# Side-chain substitutions in a minibinder against heptaprenyl diphosphate synthase component II

The target is heptaprenyl diphosphate synthase component II from Listeria, and the sequence used may cover only one domain. The binding site is a largely hydrophobic helical surface bordered by loops and the target's N-terminus. All structures and binding effects described here are computed predictions, not measurements.

Target sequence: MKFNFLYPSIQKDIDEVENELKLAVSDADAETISEAALHLLTAGGKRIRPMFVCLTARLGEKYEPVLSRSAATSIELIHMASIVHDDVVDDASLRRGRPTIKSMWGNHIAMYTGDFLFAKSLEYMTRVKN

Starting binder sequence: MSKEKAKKYLKIAKKVVKKLKEQGFDDDDDESIDELAERFYNVLKEYVDDDEDDHIELLLGMMIVLA

Predicted starting complex, target first:
């Protein structure tokens, strides 16, 4: 399959992952945790890891969109969780010119937010398992 | 999935990411997402055929490496 035929579908896949990420981060029991997670999500990003997952998923003979979207969402949530926890460990107040979650809400909220993102990633991972 | 398949596709996933890094892959802003997507596609095709039945196993391997 040629790349130029495949890539428009990848762009659509990434848009769907972005929507799924918005839903996932809004689902915390504590509004402050969802607010903190949304702060990181709205910083944007290239979504490189979801893009790799979606491309890999489409190379097989049978494409499964729910499996692919869930895998891509899960990996980005893990990536986000690691960012939050690393910024706490590194005592970082800024990341790429934006305030970190730790600098805005403190270490306790930042750690809970990272834990929440990781837990959501596991939730999405269960949708990948057949 | 067998432990042997998991190890095989984890090794393939590691090789793909390693080759991308040798070509200058970076999380930073220097490369557009479409350029990176095409480089990833080309590297991935070096290690897998279009008729690969184990693409789910490769997907799981990629998730582990990218995490």
């Amino acid at each position: 399959m040629k790349f130029n035929f495949l890539y428009p579908s990848i762009q659509k896949d990434i848009d769907e992952v972005e929507n799924e990420l918005k839903l996932a981060v809004s689902d915390a029991d504590a509004e402050t945790i969802s607010e903190a997670a949304l702060h990181l999500l709205t910083a944007g990003g290239k979504r490189i890891r979801p893009m790799f997952v979606c491309l890999t998923a489409r190379l097989g003979e049978k494409y499964e969109p729910v499996l692919s979207r869930s895998a891509a969402t899960s990996i980005e949530l893990i990536h986000m969780a690691s960012i939050v926890h690393d910024d706490v460990v590194d005592d970082a107040s800024l990341r790429r010119g934006r305030p970190t979650i730790k600098s805005m809400w403190g270490n306790h909220i930042a750690m809970y937010t990272g834990d929440f993102l990781f837990a959501k990633s596991l939730e999405y991972m269960t949708r990948v398992k057949n | 999935m067998s432990k042997e398949k998991a190890k095989k596709y984890l090794k393939i996933a590691k090789k793909v990411v390693k080759k991308l890094k040798e070509q200058g892959f970076d999380d930073d802003d220097d490369e557009s997402i479409d350029e990176l997507a095409e480089r990833f596609y080309n590297v991935l095709k070096e290690y897998v055929d279009d008729d690969e039945d184990d693409h789910i196993e490769l997907l799981l391997g990629m998730m582990i490496v990218l995490a």

The binder is a 67-residue miniprotein with three helices. Each step modifies the best design so far, called the template, and is compared with it. Substitutions always refer to the binder.

## 1. Ala37Phe

The Ala37Phe variant is predicted to bind the target far less avidly than the template. Ala37, in helix 2, rests against target Phe3, Tyr7 and Met51, whereas the variant has no reliable bound pose. An aromatic ring is probably too large for this space, and alanine stays.

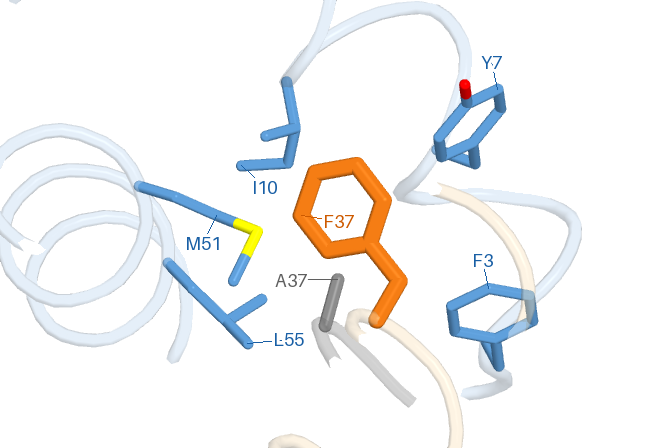
Ala37Phe near target Phe3, Tyr7 and Met51, with the old side chain in gray, the new one in orange and target residues in blue. These views use one predicted model apiece and draw its polar contacts as dashes; some don't hold up in repeat predictions, and the text doesn't count them.

## 2. Glu38Ile

Engineered into the template, Glu38Ile preserves predicted binding. Either side chain at this helix 2 position touches target Phe3, so trading a charge for a hydrophobic branch appears to add little. The substitution is not kept.

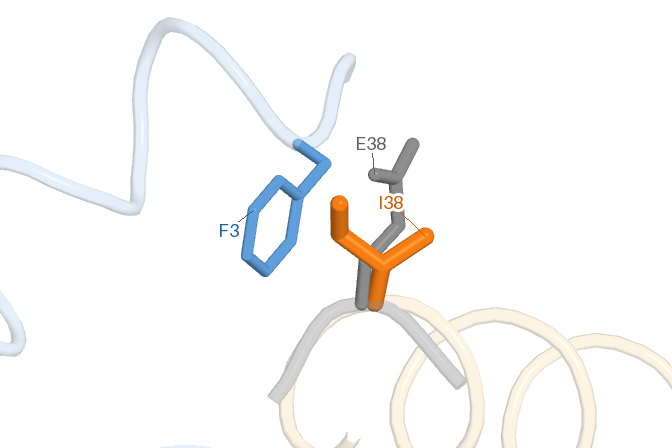
Glu38Ile beside target Phe3.

## 3. Ile33Asn

In a word, the prediction for Ile33Asn is better. Ile33, in helix 2, packs against target Lys46 and Ile48, while asparagine instead hydrogen bonds to the Lys46 backbone. A small amide plausibly suits this loop edge, where the main chain offers a polar partner. Although binder Leu66 loses contact with target Arg49 and Ile75, the variant becomes the template.

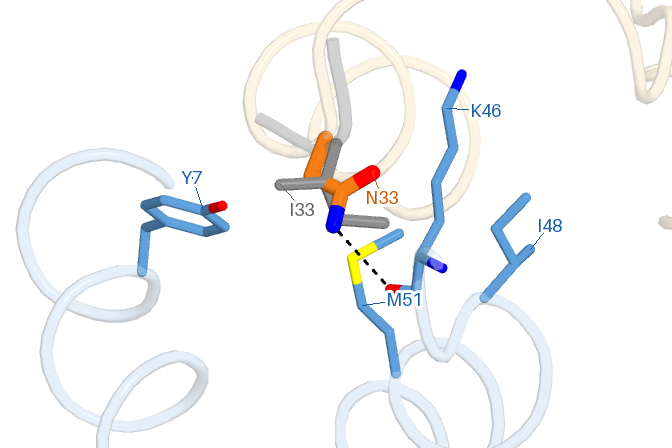
Ile33Asn with target Lys46, Ile48 and Met51.

## 4. Leu36Ile

It would seem that Leu36Ile leaves predicted affinity where it was. Both isomers pack from helix 2 against target Ile48, Met51 and Phe52. This hydrophobic patch apparently accepts either branching pattern, and the template keeps leucine.

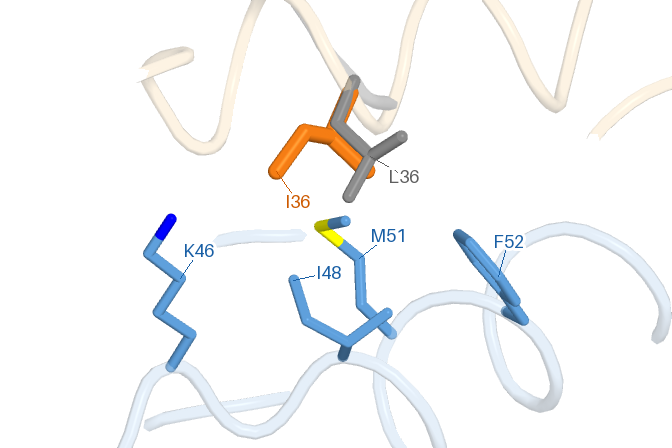
Leu36Ile against target Ile48, Met51 and Phe52.

## 5. Ala37Met

With Ala37Met, the binder's modelled hold on the target loosens sharply. Methionine keeps alanine's contacts with target Phe3, Tyr7 and Met51 and adds Phe52, but binder Leu36 loses target Met51. Even a flexible chain seems to crowd the place where helix 2 lies against the target, so it is rejected.

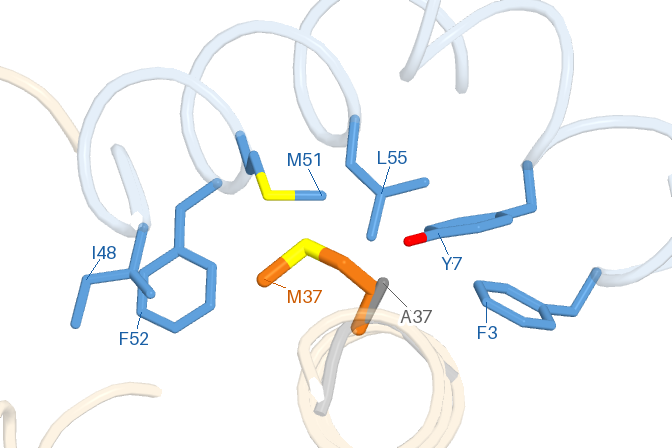
Ala37Met among target Phe3, Tyr7, Met51 and Phe52.

## 6. Leu36Phe and Leu44Phe

The variant carrying Leu36Phe and Leu44Phe is predicted to bind less avidly than the template. In helix 2, Phe36 adds target Leu55 to leucine's contacts, while Phe44 keeps target Leu59 but trades Thr56 for Met1 and Phe3.

The pose shifts. Binder Asn33 exchanges its hydrogen bond to target Lys46 for one to Gln11, and binder Asp34 loses target Tyr7. The extra bulk may displace the helix, though neither ring can be blamed alone. Both are dropped.

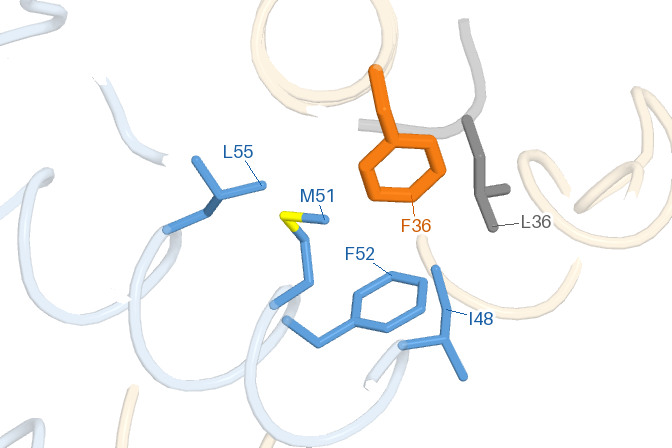
Leu36Phe with target Ile48, Met51, Phe52 and Leu55.

## 7. Leu44Thr and Leu66Glu

Introduced together, Leu44Thr and Leu66Glu greatly weaken predicted binding. In the template, Leu44 contacts target Thr56 and Leu59, and Leu66, in helix 3, contacts target Phe52. The variant cannot be placed with confidence and is discarded. Both substitutions put polar groups at hydrophobic contacts, so either could be responsible.

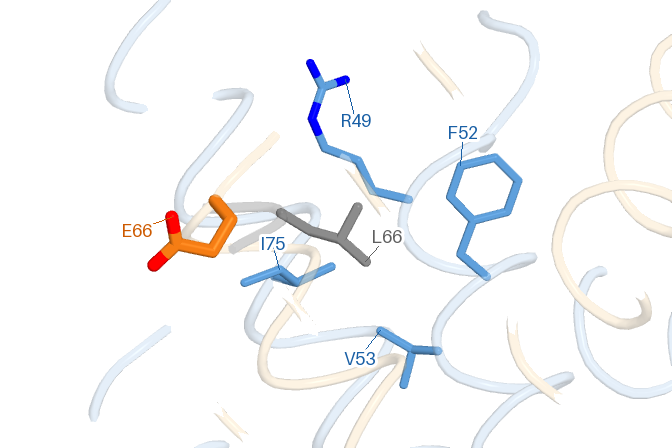
Leu66Glu, laid onto the earlier design's pose, near target Arg49, Phe52, Val53 and Ile75.

## 8. Leu36Met and Ala67Gln

The one-word forecast for Leu36Met with Ala67Gln is worse. Met36 retains target Ile48 and Met51 but loses Phe52. At the binder's C-terminus, where alanine only grazes target Ile75, glutamine packs against Ile75 and Ile78. The lost aromatic contact or a polar amide beside two isoleucines could explain the decline. Neither substitution is kept.

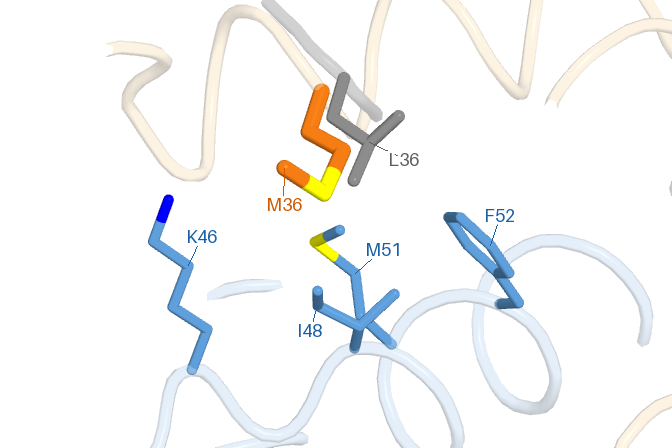
Leu36Met near target Ile48, Met51 and Phe52.

## 9. Leu66Gln

Leu66Gln appears to leave predicted affinity much lower. Leucine packs against target Phe52, but with glutamine no dependable pose emerges. An uncharged polar group is thus damaging here by itself, which suggests that Leu66Glu could account for step 7. Leucine remains.

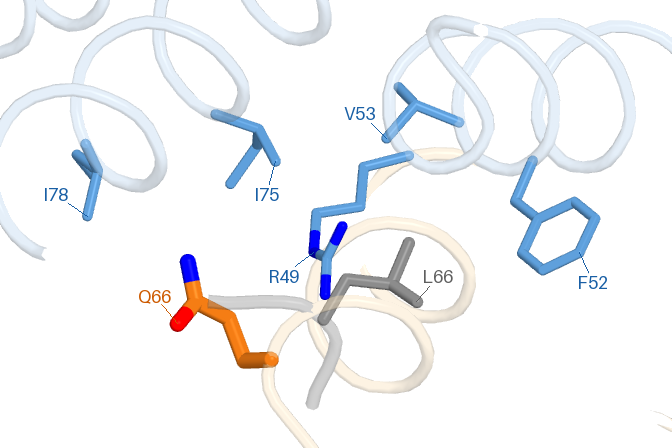
Leu66Gln near target Arg49, Phe52, Val53 and Ile75.

## 10. Ala37Val

With Ala37Val, the computed hold on the target slackens severely. Alanine's fit against target Phe3, Tyr7 and Met51 gives way to an uncertain pose. Valine is only modestly larger, and its branching also suits helices less well. Together with the phenylalanine and methionine results, this points to a tight size limit, and alanine is retained.

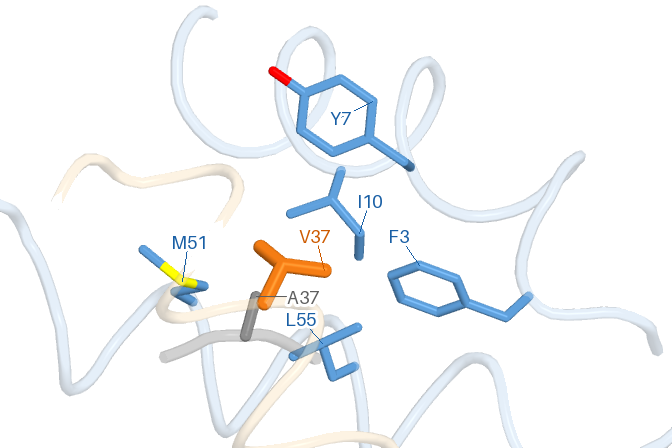
Ala37Val near target Phe3, Tyr7 and Met51.

## 11. Asp34Trp and Leu44Val

The Asp34Trp and Leu44Val variant is expected to bind far less avidly than the template. Asp34, in helix 2, packs against target Tyr7 and shares a backbone hydrogen bond with it, while Leu44 reaches target Thr56 and Leu59. The variant has no convincing pose and is set aside. Tryptophan may be too bulky, or valine too short.

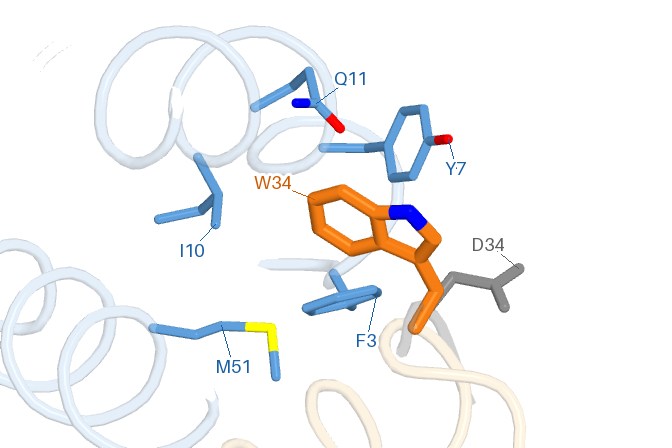
Asp34Trp near target Phe3, Tyr7, Ile10 and Gln11.

## 12. Leu66Phe

Placed in the template, Leu66Phe markedly loosens modelled binding. Phenylalanine keeps leucine's contact with target Phe52 and also reaches Arg49 and Ile75, so lost packing does not explain the result. The position may need leucine's size and shape as well as its hydrophobicity. The template is unchanged.

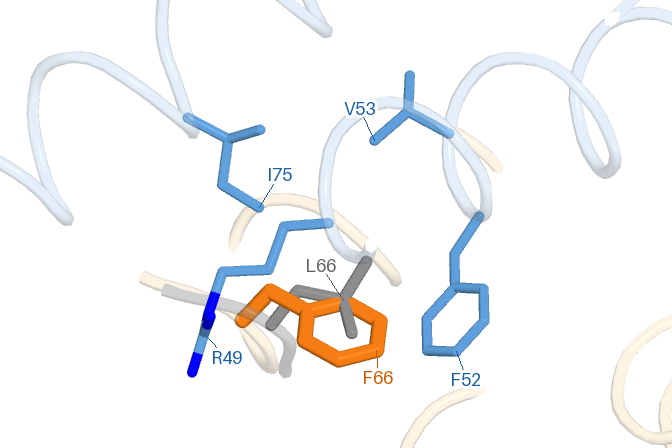
Leu66Phe against target Arg49, Phe52 and Ile75.

## 13. Asp34Trp and Leu44His

Summed up briefly, the prediction for Asp34Trp with Leu44His is far worse. The template's contacts from Asp34 to target Tyr7, and from Leu44 to target Thr56 and Leu59, give way to another unreliable pose. Tryptophan is shared with step 11, but both variants also remove Leu44, so the cause remains open. The pair is rejected.

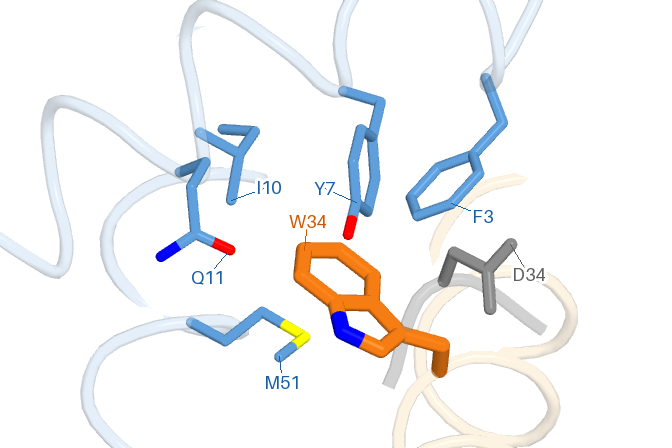
Asp34Trp with target Tyr7, Ile10, Gln11 and Met51.

## 14. Phe25Tyr and Glu38Gln

It would seem that Phe25Tyr and Glu38Gln together leave computed affinity about level. In the loop after helix 1, Tyr25 keeps phenylalanine's contact with target Ile48 and adds Phe52. Gln38 touches target Phe3 as glutamate does, consistent with the tolerance seen in step 2. Neither conservative substitution is carried forward.

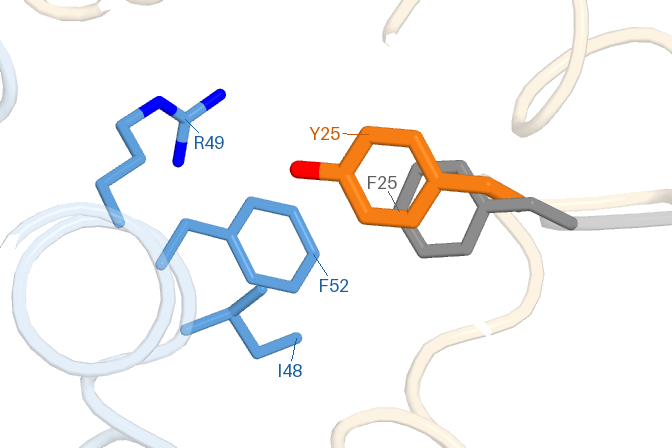
Phe25Tyr beside target Ile48, Arg49 and Phe52.

## 15. Phe40Ala

With Phe40Ala, the binder's predicted grip weakens. The ring on helix 2 spans target Phe52 and Leu55, whereas alanine touches only Phe52. Among other rearrangements, binder Leu36 loses target Phe52 and binder Asn33 loses its hydrogen bond to target Lys46. The ring probably both covers hydrophobic surface and steadies its neighbors, and it stays.

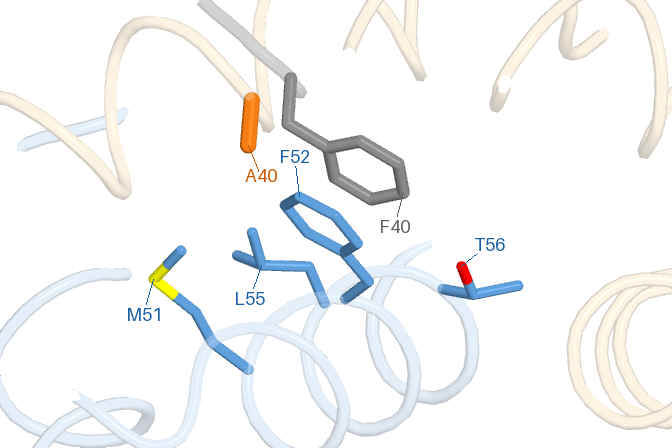
Phe40Ala against target Phe52 and Leu55.

## 16. Leu59Asn

The Leu59Asn variant is expected to bind much less avidly than the template. Binder Leu59, in helix 3, packs against target Val53, Thr56 and Ala57. Asparagine hydrogen bonds to the Val53 backbone but packs only against Thr56. The bond probably cannot repay the lost packing and the cost of burying an amide, so leucine is kept.

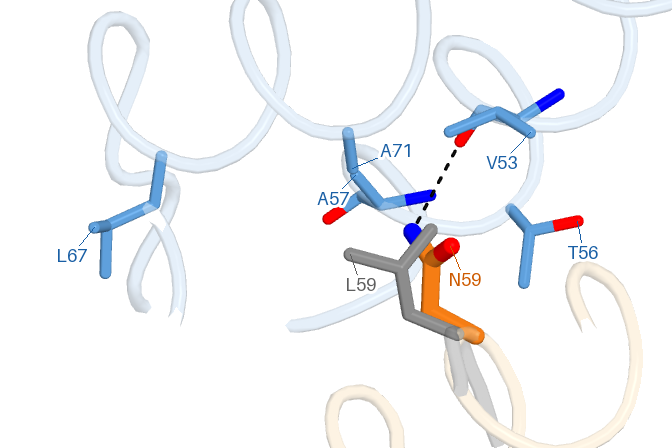
Leu59Asn with target Val53, Thr56 and Ala57.

## 17. Lys45Glu

Engineered into the template, Lys45Glu tightens predicted binding. Lysine, in helix 2, only brushes target Met1 and Leu59. Glutamate hydrogen bonds to the backbone of target Met1, Lys2 and Phe3 and packs against Met1 and Phe3. A carboxylate can accept bonds from exposed backbone NH groups, which lysine's amine cannot, and this likely underlies the gain.

The pose also shifts. Binder Asn33 leaves target Lys46, bonds to Gln11 and packs against Ile14 and Met51. Binder Asp34 loses its packing on target Tyr7, and binder Leu36 loses target Ile48. This variant becomes the template.

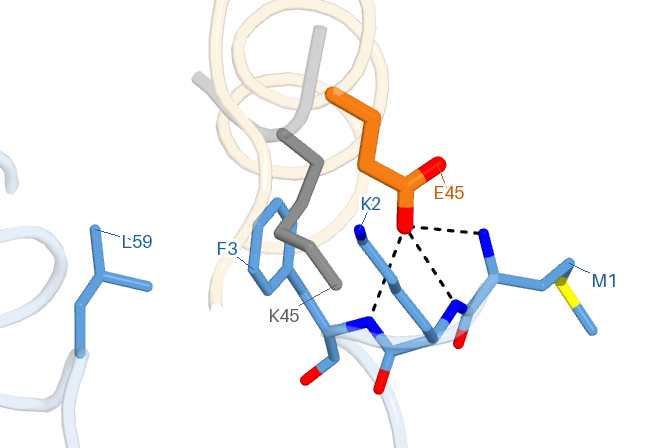
Lys45Glu with target Met1, Lys2 and Phe3.

## 18. Glu31Asp

The computed verdict on Glu31Asp is far worse. Glu31, in the loop before helix 2, has no lasting target contact, while Asp31 forms a backbone hydrogen bond with target Lys46. The pose moves, and binder Asn33 returns to target Lys46, giving up Gln11, Ile14 and Met51. The shorter side chain may favor a loop shape that undoes the preceding rearrangement. Glutamate stays.

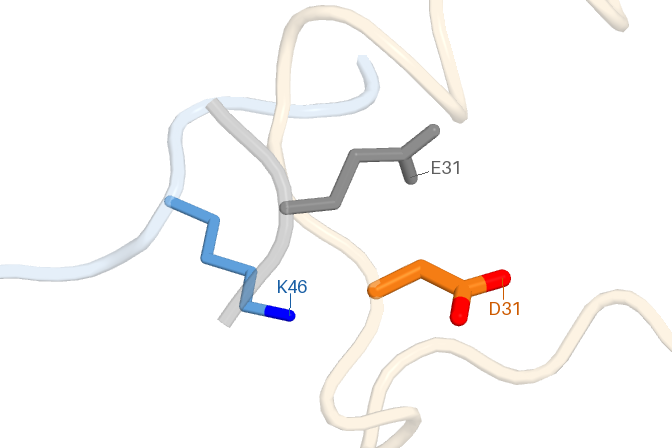
Glu31Asp beside target Lys46.

## 19. Phe25Leu and His55Trp

Phe25Leu and His55Trp together appear to leave predicted affinity higher. Leu25 keeps the loop's contacts with target Ile48 and Phe52. In helix 3, Trp55 retains histidine's contact with target Leu59 but not Gly60, and binder Leu44 loses target Leu59. The contacts do not explain the gain. The larger indole may cover Leu59 better, but neither substitution is tested alone. Both are carried forward.

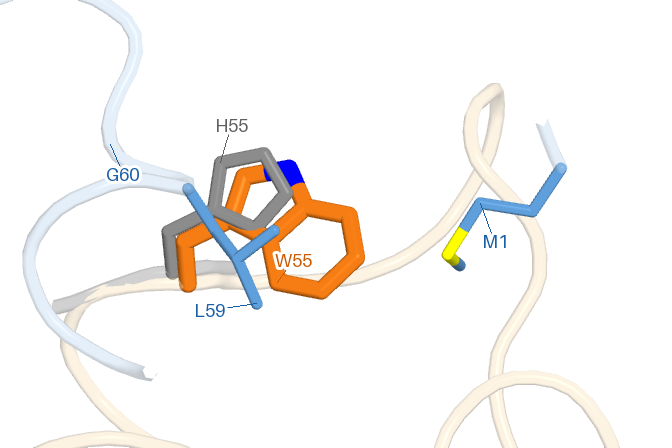
His55Trp near target Met1, Leu59 and Gly60.

## What the predictions favor

The best design overall combines Phe25Leu, Ile33Asn, Lys45Glu and His55Trp. It is predicted to bind far better than the starting design, and its interface is modelled with confidence.

Final binder sequence: MSKEKAKKYLKIAKKVVKKLKEQGLDDDDDESNDELAERFYNVLEEYVDDDEDDWIELLLGMMIVLA

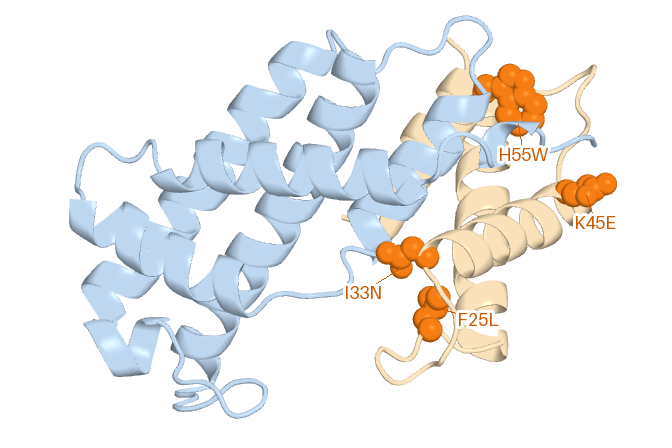
The final complex, with the target in pale blue, the binder in pale orange and the side chains that differ from the start as orange spheres.

The predictions favor a closely fitted hydrophobic center. Binder Leu20, Leu25, Leu36, Phe40 and Leu66 surround target Phe52, while binder Leu58, Leu59 and Met63 cover the surface around target Val53, Thr56 and Ala57. Binder Tyr41 and Trp55 meet target Leu59. Among the residues tested, the preferences are alanine at binder position 37, the large ring at 40, and leucine at 59 and 66. Position 36 accepts leucine or isoleucine, and 38 tolerates varied chemistry.

Polar side chains are favored at the margins: binder Asn33 bonding to target Gln11, and binder Glu45 bonding to the target's N-terminal backbone. The models argue against enlarging binder position 37, shrinking 40, placing polar groups at 59 or 66, placing phenylalanine at 66, or shortening Glu31 to aspartate. Binder Asp34 and Leu44 are safest left alone, although they are replaced only in pairs of substitutions. An added contact or hydrogen bond is no assurance of better predicted binding when it disturbs the surrounding fit.